How does a binder grip a surface that is both highly charged and greasy? On our target, an anti-sigma factor antagonist, helices present arginines right beside leucine, isoleucine and phenylalanine. Charges give up water reluctantly, while hydrocarbon favors burial, and our nanobody must accommodate both.

The target sequence is: MDEWRLNKETVRMELNVERDGGTVVVGAGERIDGTNAREFQSALEDAIEETDRAVILDLADLTYISSAGLRAILMTARSLRRQDAALAVCSLTDSVREVFEISGFNQIIPVHSSRDDAVNALNG

The starting nanobody is: EVQLVESGGGLVQPGGSLRLSCTTSTSLLDIDLMGWYRQAPGKQRELVASIIYRPTANYADSMKGRFTISRDNARNTVFLEMNNLTTEDTAVYYCNALDYEDVDGPVNYWGQGTQVTVSS

The predicted pose of the binder on its target:
């Protein structure tokens, strides 16, 4: 009997997750747009545990983000506030940084140049 | 819809201090950015300070060291502590809440303002 076939999991976007205590660093892929933004939000939320207090979204590999992708990040940041936790973003490419700046998103989501800077800011 | 009520303004002598309060009708956890702005007669409204949840504060360069923004999530209240006031600080001070809506981008909510007058 094929046990793996009986336990069908929902197909999910796989994110790179590194955890150290209450700090989690989540890496995303190359592109977030209207076709995958909901999946991205679900995967990001699944990676976060109730005891996490600092979530760093490392976007070094991200070259494109749509308004739907920005909304996914915003909704995750709002959800984290309710568990006394915070979200920051780091390592933006030039194209994504421009999107954050034009939209004003950098006023409400902290943006850092490196992963280490983001970790220090959220845990400082 | 977010309603904002400012209080704490008044007349103060140069070198004096005031603490402004802004109480919101909704939880501060539902608001993306809280801020204080001011508008002097004949001038444009300008940012004084803003604050997000994990309370990272930002200040206009001209306010640094004299003004402190803070928040009390349990009371749905944001404060502006103003020290060493000068006549150039005379203005109406407005509380602002910024909330990003999914469809139309950011929405700003404003209080009615509270007058601060610095005069000898």
């Amino acid at each position: 009997m094929d046990e793996w076939r009986l336990n069908k999991e929902t197909v999910r976007m796989e994110l790179n997750v590194e955890r150290d205590g209450g700090t989690v660093v989540v890496g995303a892929g190359e592109r977030i747009d209207g076709t995958n933004a909901r999946e991205f939000q679900s995967a990001l939320e699944d990676a976060i545990e109730e005891t996490d207090r600092a979530v760093i979204l490392d976007l070094a590999d991200l070259t494109y983000i749509s308004s739907a992708g920005l909304r996914a990040i915003l909704m995750t940041a709002r959800s984290l506030r309710r568990q006394d936790a915070a979200l920051a973003v780091c390592s933006l490419t030039d194209s994504v940084r421009e999107v954050f700046e034009i939209s004003g998103f950098n006023q409400i989501i902290p943006v850092h140049s490196s992963r280490d800077d983001a970790v220090n800011a959220l845990n400082g | 819809e977010v309603q904002l009520v400012e209080s704490g303004g008044g007349l103060v002598q140069p070198g004096g201090s005031l603490r402004l309060s802004c109480t919101t009708s909704t939880s501060l956890l539902d608001i993306d950015l809280m801020g204080w702005y001011r508008q002097a007669p004949g001038k444009q409204r300008e940012l004084v300070a803003s604050i997000i949840y994990r309370p990272t504060a930002n200040y206009a360069d001209s306010m640094k060291g004299r003004f402190t923004i803070s928040r009390d999530n349990a009371r749905n209240t944001v404060f502006l502590e103003m020290n060493n006031l000068t006549t150039e600080d005379t203005a109406v001070y407005y509380c602002n809440a910024l909330d990003y809506e999914d469809v139309d981008g950011p929405v700003n909510y404003w209080g009615q303002g509270t007058q601060v007058t610095v005069s000898s």

Every structure and binding outcome here is computed, not measured. Numbering runs sequentially along each chain rather than by an antibody scheme. Swaps are always in the binder, and each mutant is built on and compared with the best design so far, the template.

Does binding survive isoleucine in place of Leu29 and glutamate in place of Tyr53? No, it is predicted to weaken drastically. Leu29, in CDR1, hydrogen-bonds through its backbone to target Arg81, while Tyr53, in CDR2, lies against target Arg81 and Asp84 and hydrogen-bonds to the latter. The mutant cannot be placed reliably. Glutamate may repel Asp84, though either swap could be responsible.

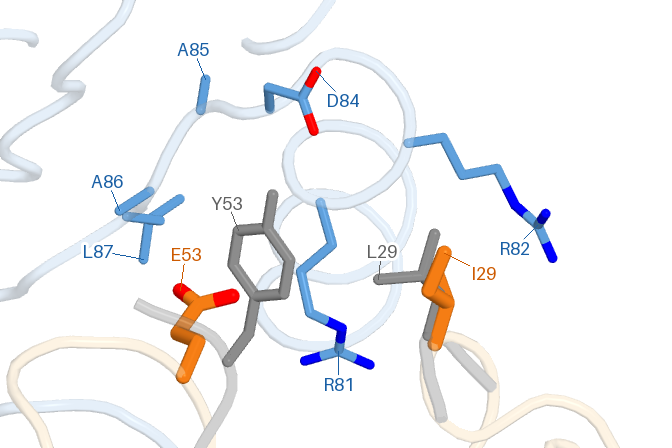
Glutamate at 53 and isoleucine at 29 near target Arg81, Arg82 and Asp84, with old side chains gray, new ones orange and target residues blue. Each close-up shows one of several predicted models, with close polar atoms joined by dashes; the text goes by what most predictions agree on, which may be fewer bonds.

Can you tell me whether leucine in place of Met34 and glycine in place of Asp99 affect binding? They don't appear to in the prediction, so the template stays. Neither residue at 34 holds a steady contact. Asp99, in CDR3, forms a salt bridge with target Arg78, which glycine only grazes, so that bridge looks dispensable.

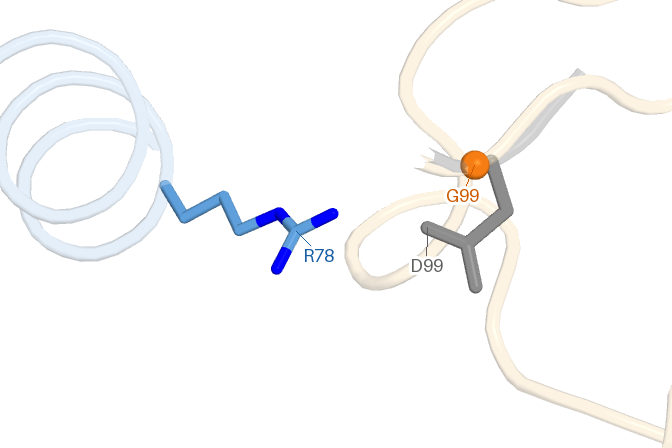
Glycine in place of Asp99, with target Arg78.

Which word fits binding with tryptophan in place of Asp32 and aspartate in place of Tyr53: stronger or weaker? Much weaker, as modelled. Asp32, in CDR1, bridges target Arg78 and Arg81 and touches Ile108. Tryptophan cannot pair with those charges, and an acid again faces target Asp84. Both are plausible faults, but no dependable pose emerges to inspect.

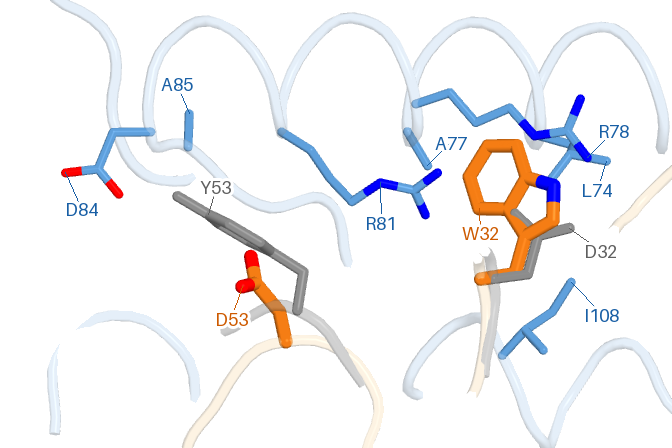
Tryptophan at 32 and aspartate at 53, laid onto the earlier pose, with target Arg78, Arg81 and Asp84.

Relative to the template, does threonine in place of Asp32 make a tighter or a looser binder? Far looser, by prediction. This lone swap is enough to leave the docking uncertain. Threonine is small and polar but neutral, which suggests that the two target arginines need the carboxylate.

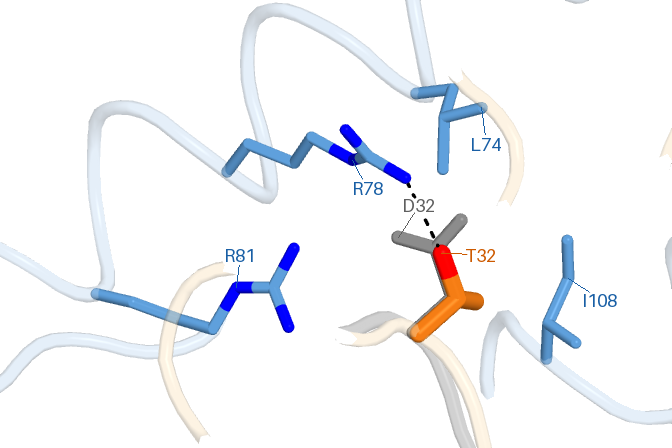
Threonine in place of Asp32, with target Arg78, Arg81 and Ile108.

Is leucine in place of Ile52 an upgrade? No, it is a predicted sideways move, and Ile52 stays. Both isomers rest on target Ile108 and Pro110, so this nonpolar patch seems indifferent to where the side chain branches.

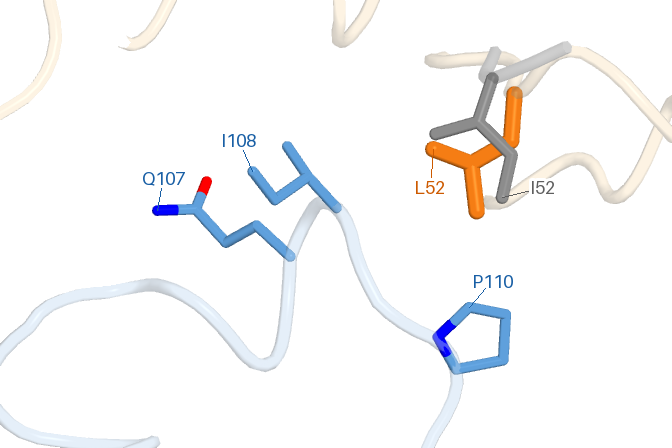
Leucine in place of Ile52, with target Ile108 and Pro110.

Does binding survive serine in place of Asp102 and histidine in place of Asn108, both in CDR3? Yes, and it is predicted to improve, making this mutant the template. Asp102 leans on target Arg71, but serine has no lasting contact, and neither does either residue at binder position 108. Binder Glu101 now lies against Arg71, and binder Tyr100 gains target Phe105 while losing two hydrogen bonds. The benefit may be indirect, and we cannot assign it to one swap.

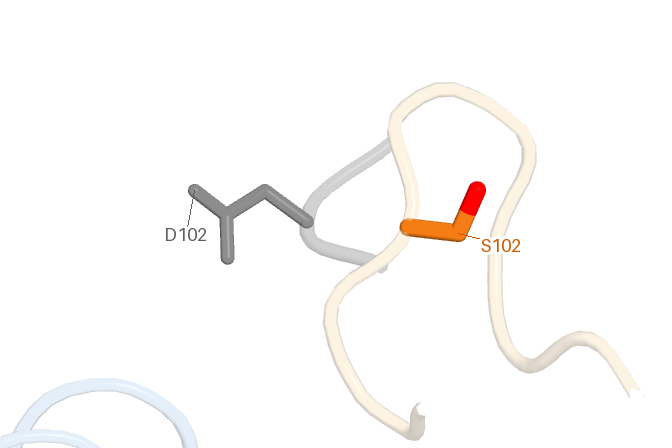
Serine in place of Asp102, with the old binder laid onto the new pose and no target residue near enough to draw.

Do phenylalanine in place of Ile52 and histidine in place of Tyr100 affect binding? They seem to: predicted binding weakens sharply. Phenylalanine spreads across target residues 107 to 110, touching more than isoleucine does. Histidine keeps target Phe105 and Ile108 and gains a backbone hydrogen bond to Arg78, but loses tyrosine's contact with Leu74 and its bond to the Ser103 backbone. Crowding at 52 or shorter reach at 100 could explain the drop.

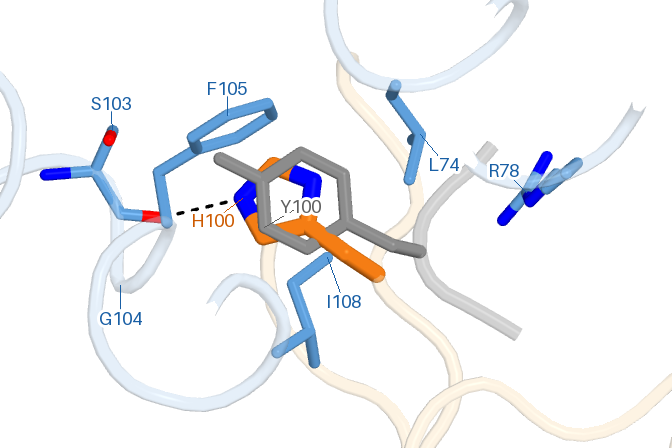
Histidine in place of Tyr100, with target Leu74, Ser103, Phe105 and Ile108.

With histidine in place of Tyr53 and isoleucine in place of Asp99, is binding stronger or weaker? Stronger, the prediction says, and both swaps enter the template. Histidine preserves the packing on target Arg81 and the hydrogen bond to Asp84. Isoleucine gives up the salt bridge to target Arg78, again with no apparent harm. Binder Tyr100 slips off target Leu74 but regains its bonds to Arg78 and Gly104, which may help, though neither swap can claim the credit alone.

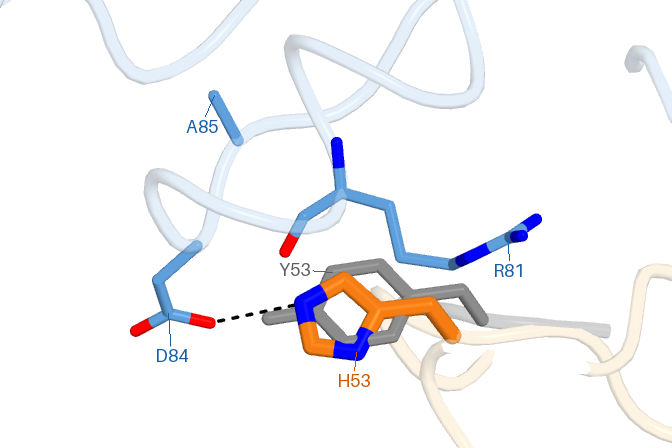
Histidine in place of Tyr53, with target Arg81, Asp84 and Ala85.

Does histidine in place of Gly105 give a tighter or a looser binder than the template? Tighter, as computed, so it is carried forward. Neither residue at this CDR3 position touches the target consistently. The gains appear in CDR1, where the Ile31 backbone bonds to target Arg81 and Leu33 meets target Gln107. Replacing flexible glycine may steady the binder's loops, but that is an inference.

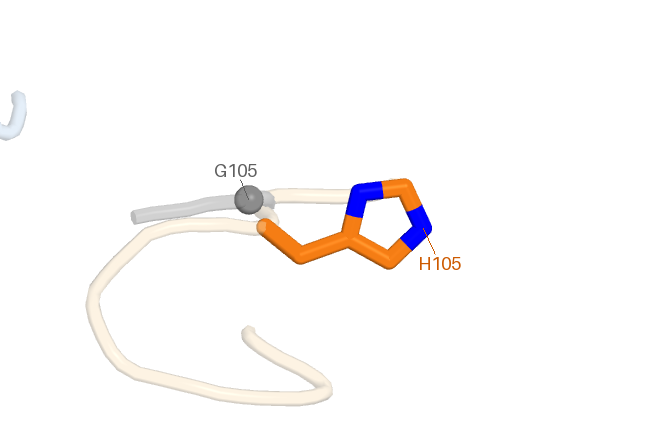
Histidine in place of Gly105, with no target residue near enough to draw.

Is asparagine in place of Asp30, together with leucine in place of Val103, an upgrade? No, it is a predicted downgrade. Asp30 pairs with target Arg82, whereas neutral asparagine merely brushes it. Leucine keeps valine's contacts with target Leu70, Arg71 and Phe105 and adds Ser67. The lost charge pair is a likely cost, although the longer leucine could also fit less well.

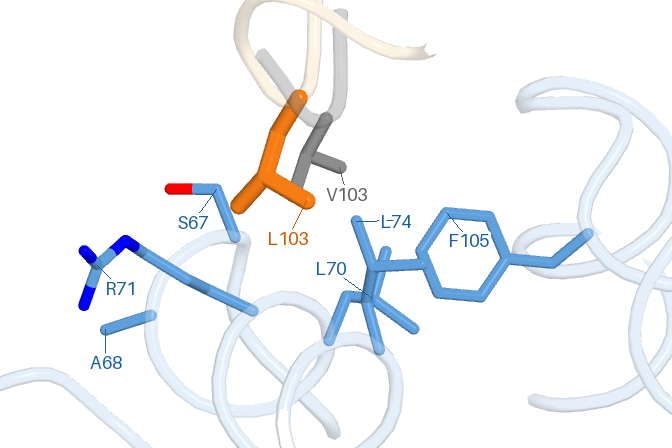
Leucine in place of Val103, with target Ser67, Leu70, Arg71 and Phe105.

Does binding survive isoleucine in place of Leu29 and arginine in place of Leu98 intact? No, it weakens in the model. Isoleucine retains leucine's hold on target Arg81 and adds Arg82. Leu98 hardly reaches target Ile108, while arginine hydrogen-bonds to Gln107. However, binder Ile31 loses its bond to Arg81, and binder Tyr100 leaves target Phe105. Those losses, or extra positive charge near an arginine-rich surface, may outweigh the gains.

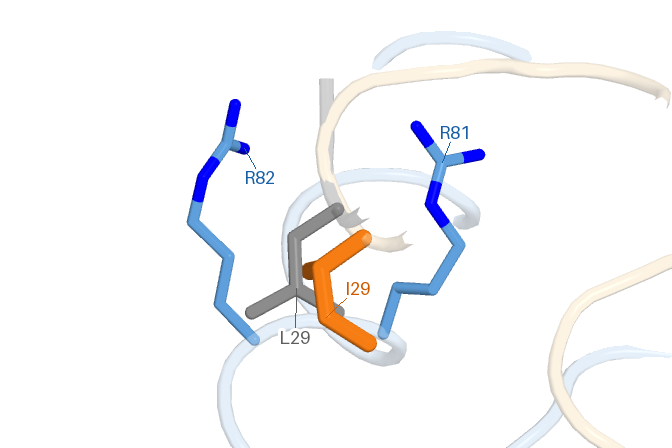
Isoleucine in place of Leu29, with target Arg81 and Arg82.

Can you tell whether asparagine in place of Asp32 and alanine in place of Tyr100 affect binding? They seem to: computed binding falls steeply. Asparagine has aspartate's shape without its charge, and trades both salt bridges for contact with target Ile108. Tyr100 by now covers target Leu74, Phe105 and Ile108 and makes hydrogen bonds to Arg78, Ser103 and Gly104. Alanine retains almost none of this, so two likely anchors go at once.

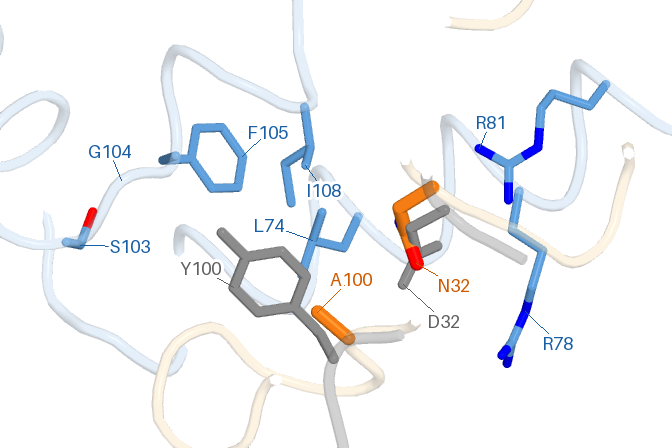
Alanine at 100 and asparagine at 32, with target Leu74, Arg78, Arg81, Phe105 and Ile108.

Which would you pick for tyrosine in place of Asp32 and isoleucine in place of Leu98: stronger or weaker? Weaker by a wide predicted margin, with no trustworthy placement on the target. Leu98 has little contact to lose, so suspicion falls mainly on putting a bulky, neutral ring where aspartate pairs with target Arg78 and Arg81.

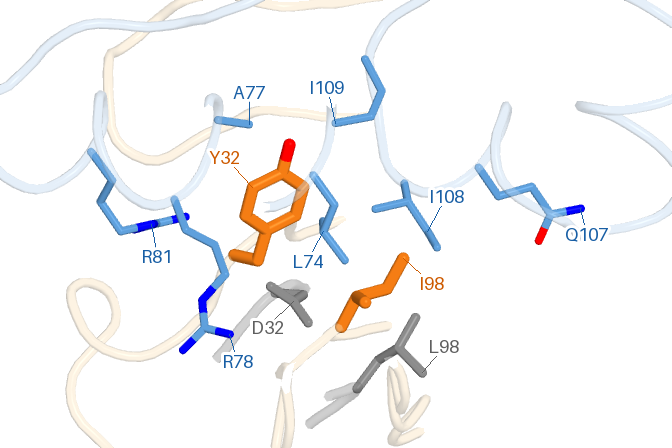
Tyrosine at 32 and isoleucine at 98, with target Arg78, Arg81 and Ile108.

Relative to the template, is the mutant with proline in place of Asp32 tighter or looser? Looser, as modelled, though less severely than the other mutants at this position. Proline settles against target Ile108 but forms neither salt bridge, and the backbone bonds from binder Ile31 and Tyr100 to the same arginines vanish. Nonpolar contact apparently cannot replace the charge.

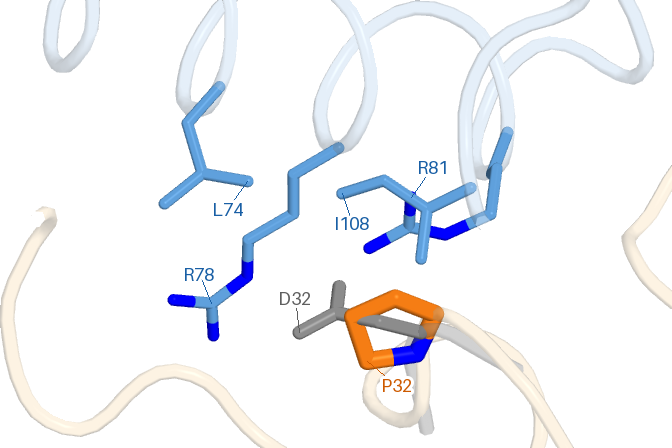
Proline in place of Asp32, with target Arg78, Arg81 and Ile108.

Is tryptophan in place of Asp32, with leucine in place of Tyr100, an upgrade? No, it is a large predicted downgrade. Tryptophan touches target Leu74, Ala77, Arg78 and Arg81, but without salt bridges. Leucine reaches target Leu74 and Arg78 and loses all of tyrosine's hydrogen bonds. The binder shifts, and its Asp30 parts from target Arg82. Broad contact seems a poor substitute for matched chemistry.

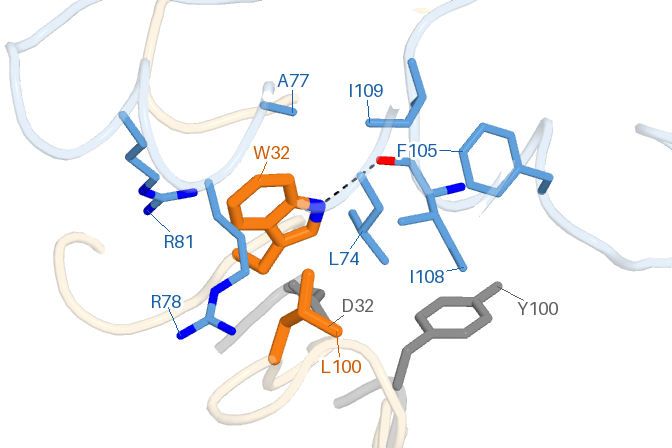
Tryptophan at 32 and leucine at 100, with target Leu74, Arg78, Arg81 and Phe105.

Does binding survive tryptophan in place of Leu29 and phenylalanine in place of Val103? No, it is expected to weaken greatly. Tryptophan keeps leucine's contacts with target Arg81, although binder Ile31 loses its bond there. Phenylalanine lies on target Ser67 and Arg71, abandoning valine's nonpolar partners, Leu70 and Phe105. Either ring may be too large for its spot.

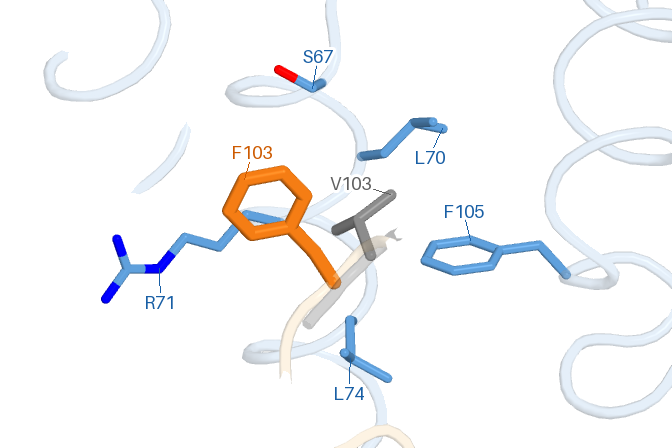
Phenylalanine in place of Val103, with target Ser67, Leu70, Arg71 and Phe105.

Does aspartate in place of Ser102 affect binding? It doesn't appear to in the prediction, and serine stays. Serine has no stable partner, and the restored aspartate only skims target Arg71. This hints that histidine at binder position 108 mattered more in their earlier pairing, though the template has changed since.

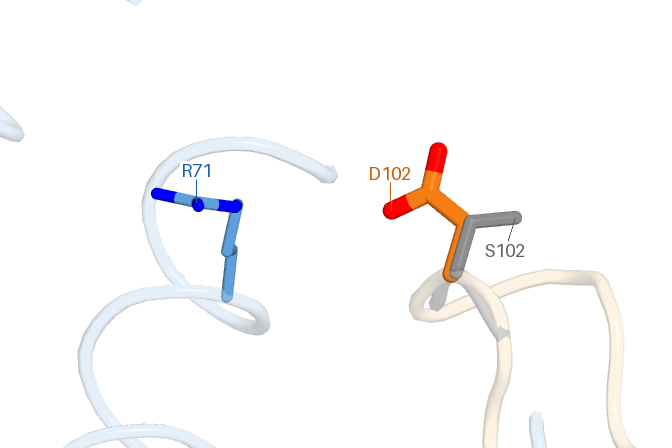
Aspartate in place of Ser102, with target Arg71.

The best design overall carries His53, Ile99, Ser102, His105 and His108. It is predicted to bind far better than the start, with a confidently modelled interface.

Its sequence is: EVQLVESGGGLVQPGGSLRLSCTTSTSLLDIDLMGWYRQAPGKQRELVASIIHRPTANYADSMKGRFTISRDNARNTVFLEMNNLTTEDTAVYYCNALIYESVDHPVHYWGQGTQVTVSS

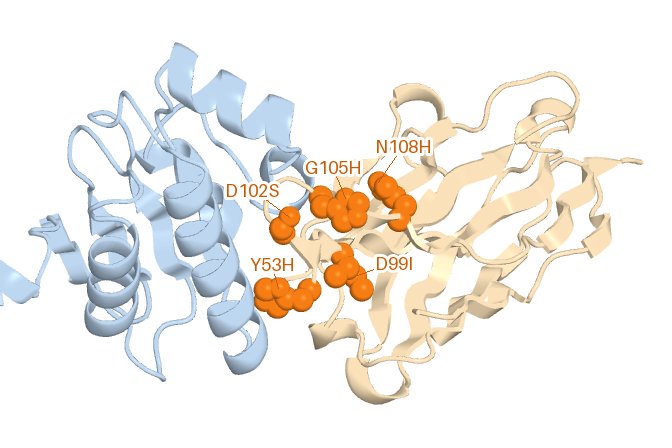
The whole final complex, with the target pale blue, the binder pale orange and side chains that differ from the start as orange spheres.

So what does this target want? The predictions favor aspartate at binder position 32, between target Arg78 and Arg81, and probably another at 30 for Arg82, with the CDR1 backbone also bonding to Arg81. They favor tyrosine at 100, whose ring covers target Leu74, Phe105 and Ile108 while its polar groups make hydrogen bonds. Isoleucine or leucine suits 52, compact valine suits 103, and a hydrogen-bonding ring suits 53. Acids at 99 and 102 look optional, and histidine at 105 helps without steady contact.

The predictions argue most firmly against a neutral residue at 32. On the less direct evidence of paired swaps, they also disfavor acids at 53, smaller side chains at 100, arginine at 98, and bulky rings at 29, 52 or 103.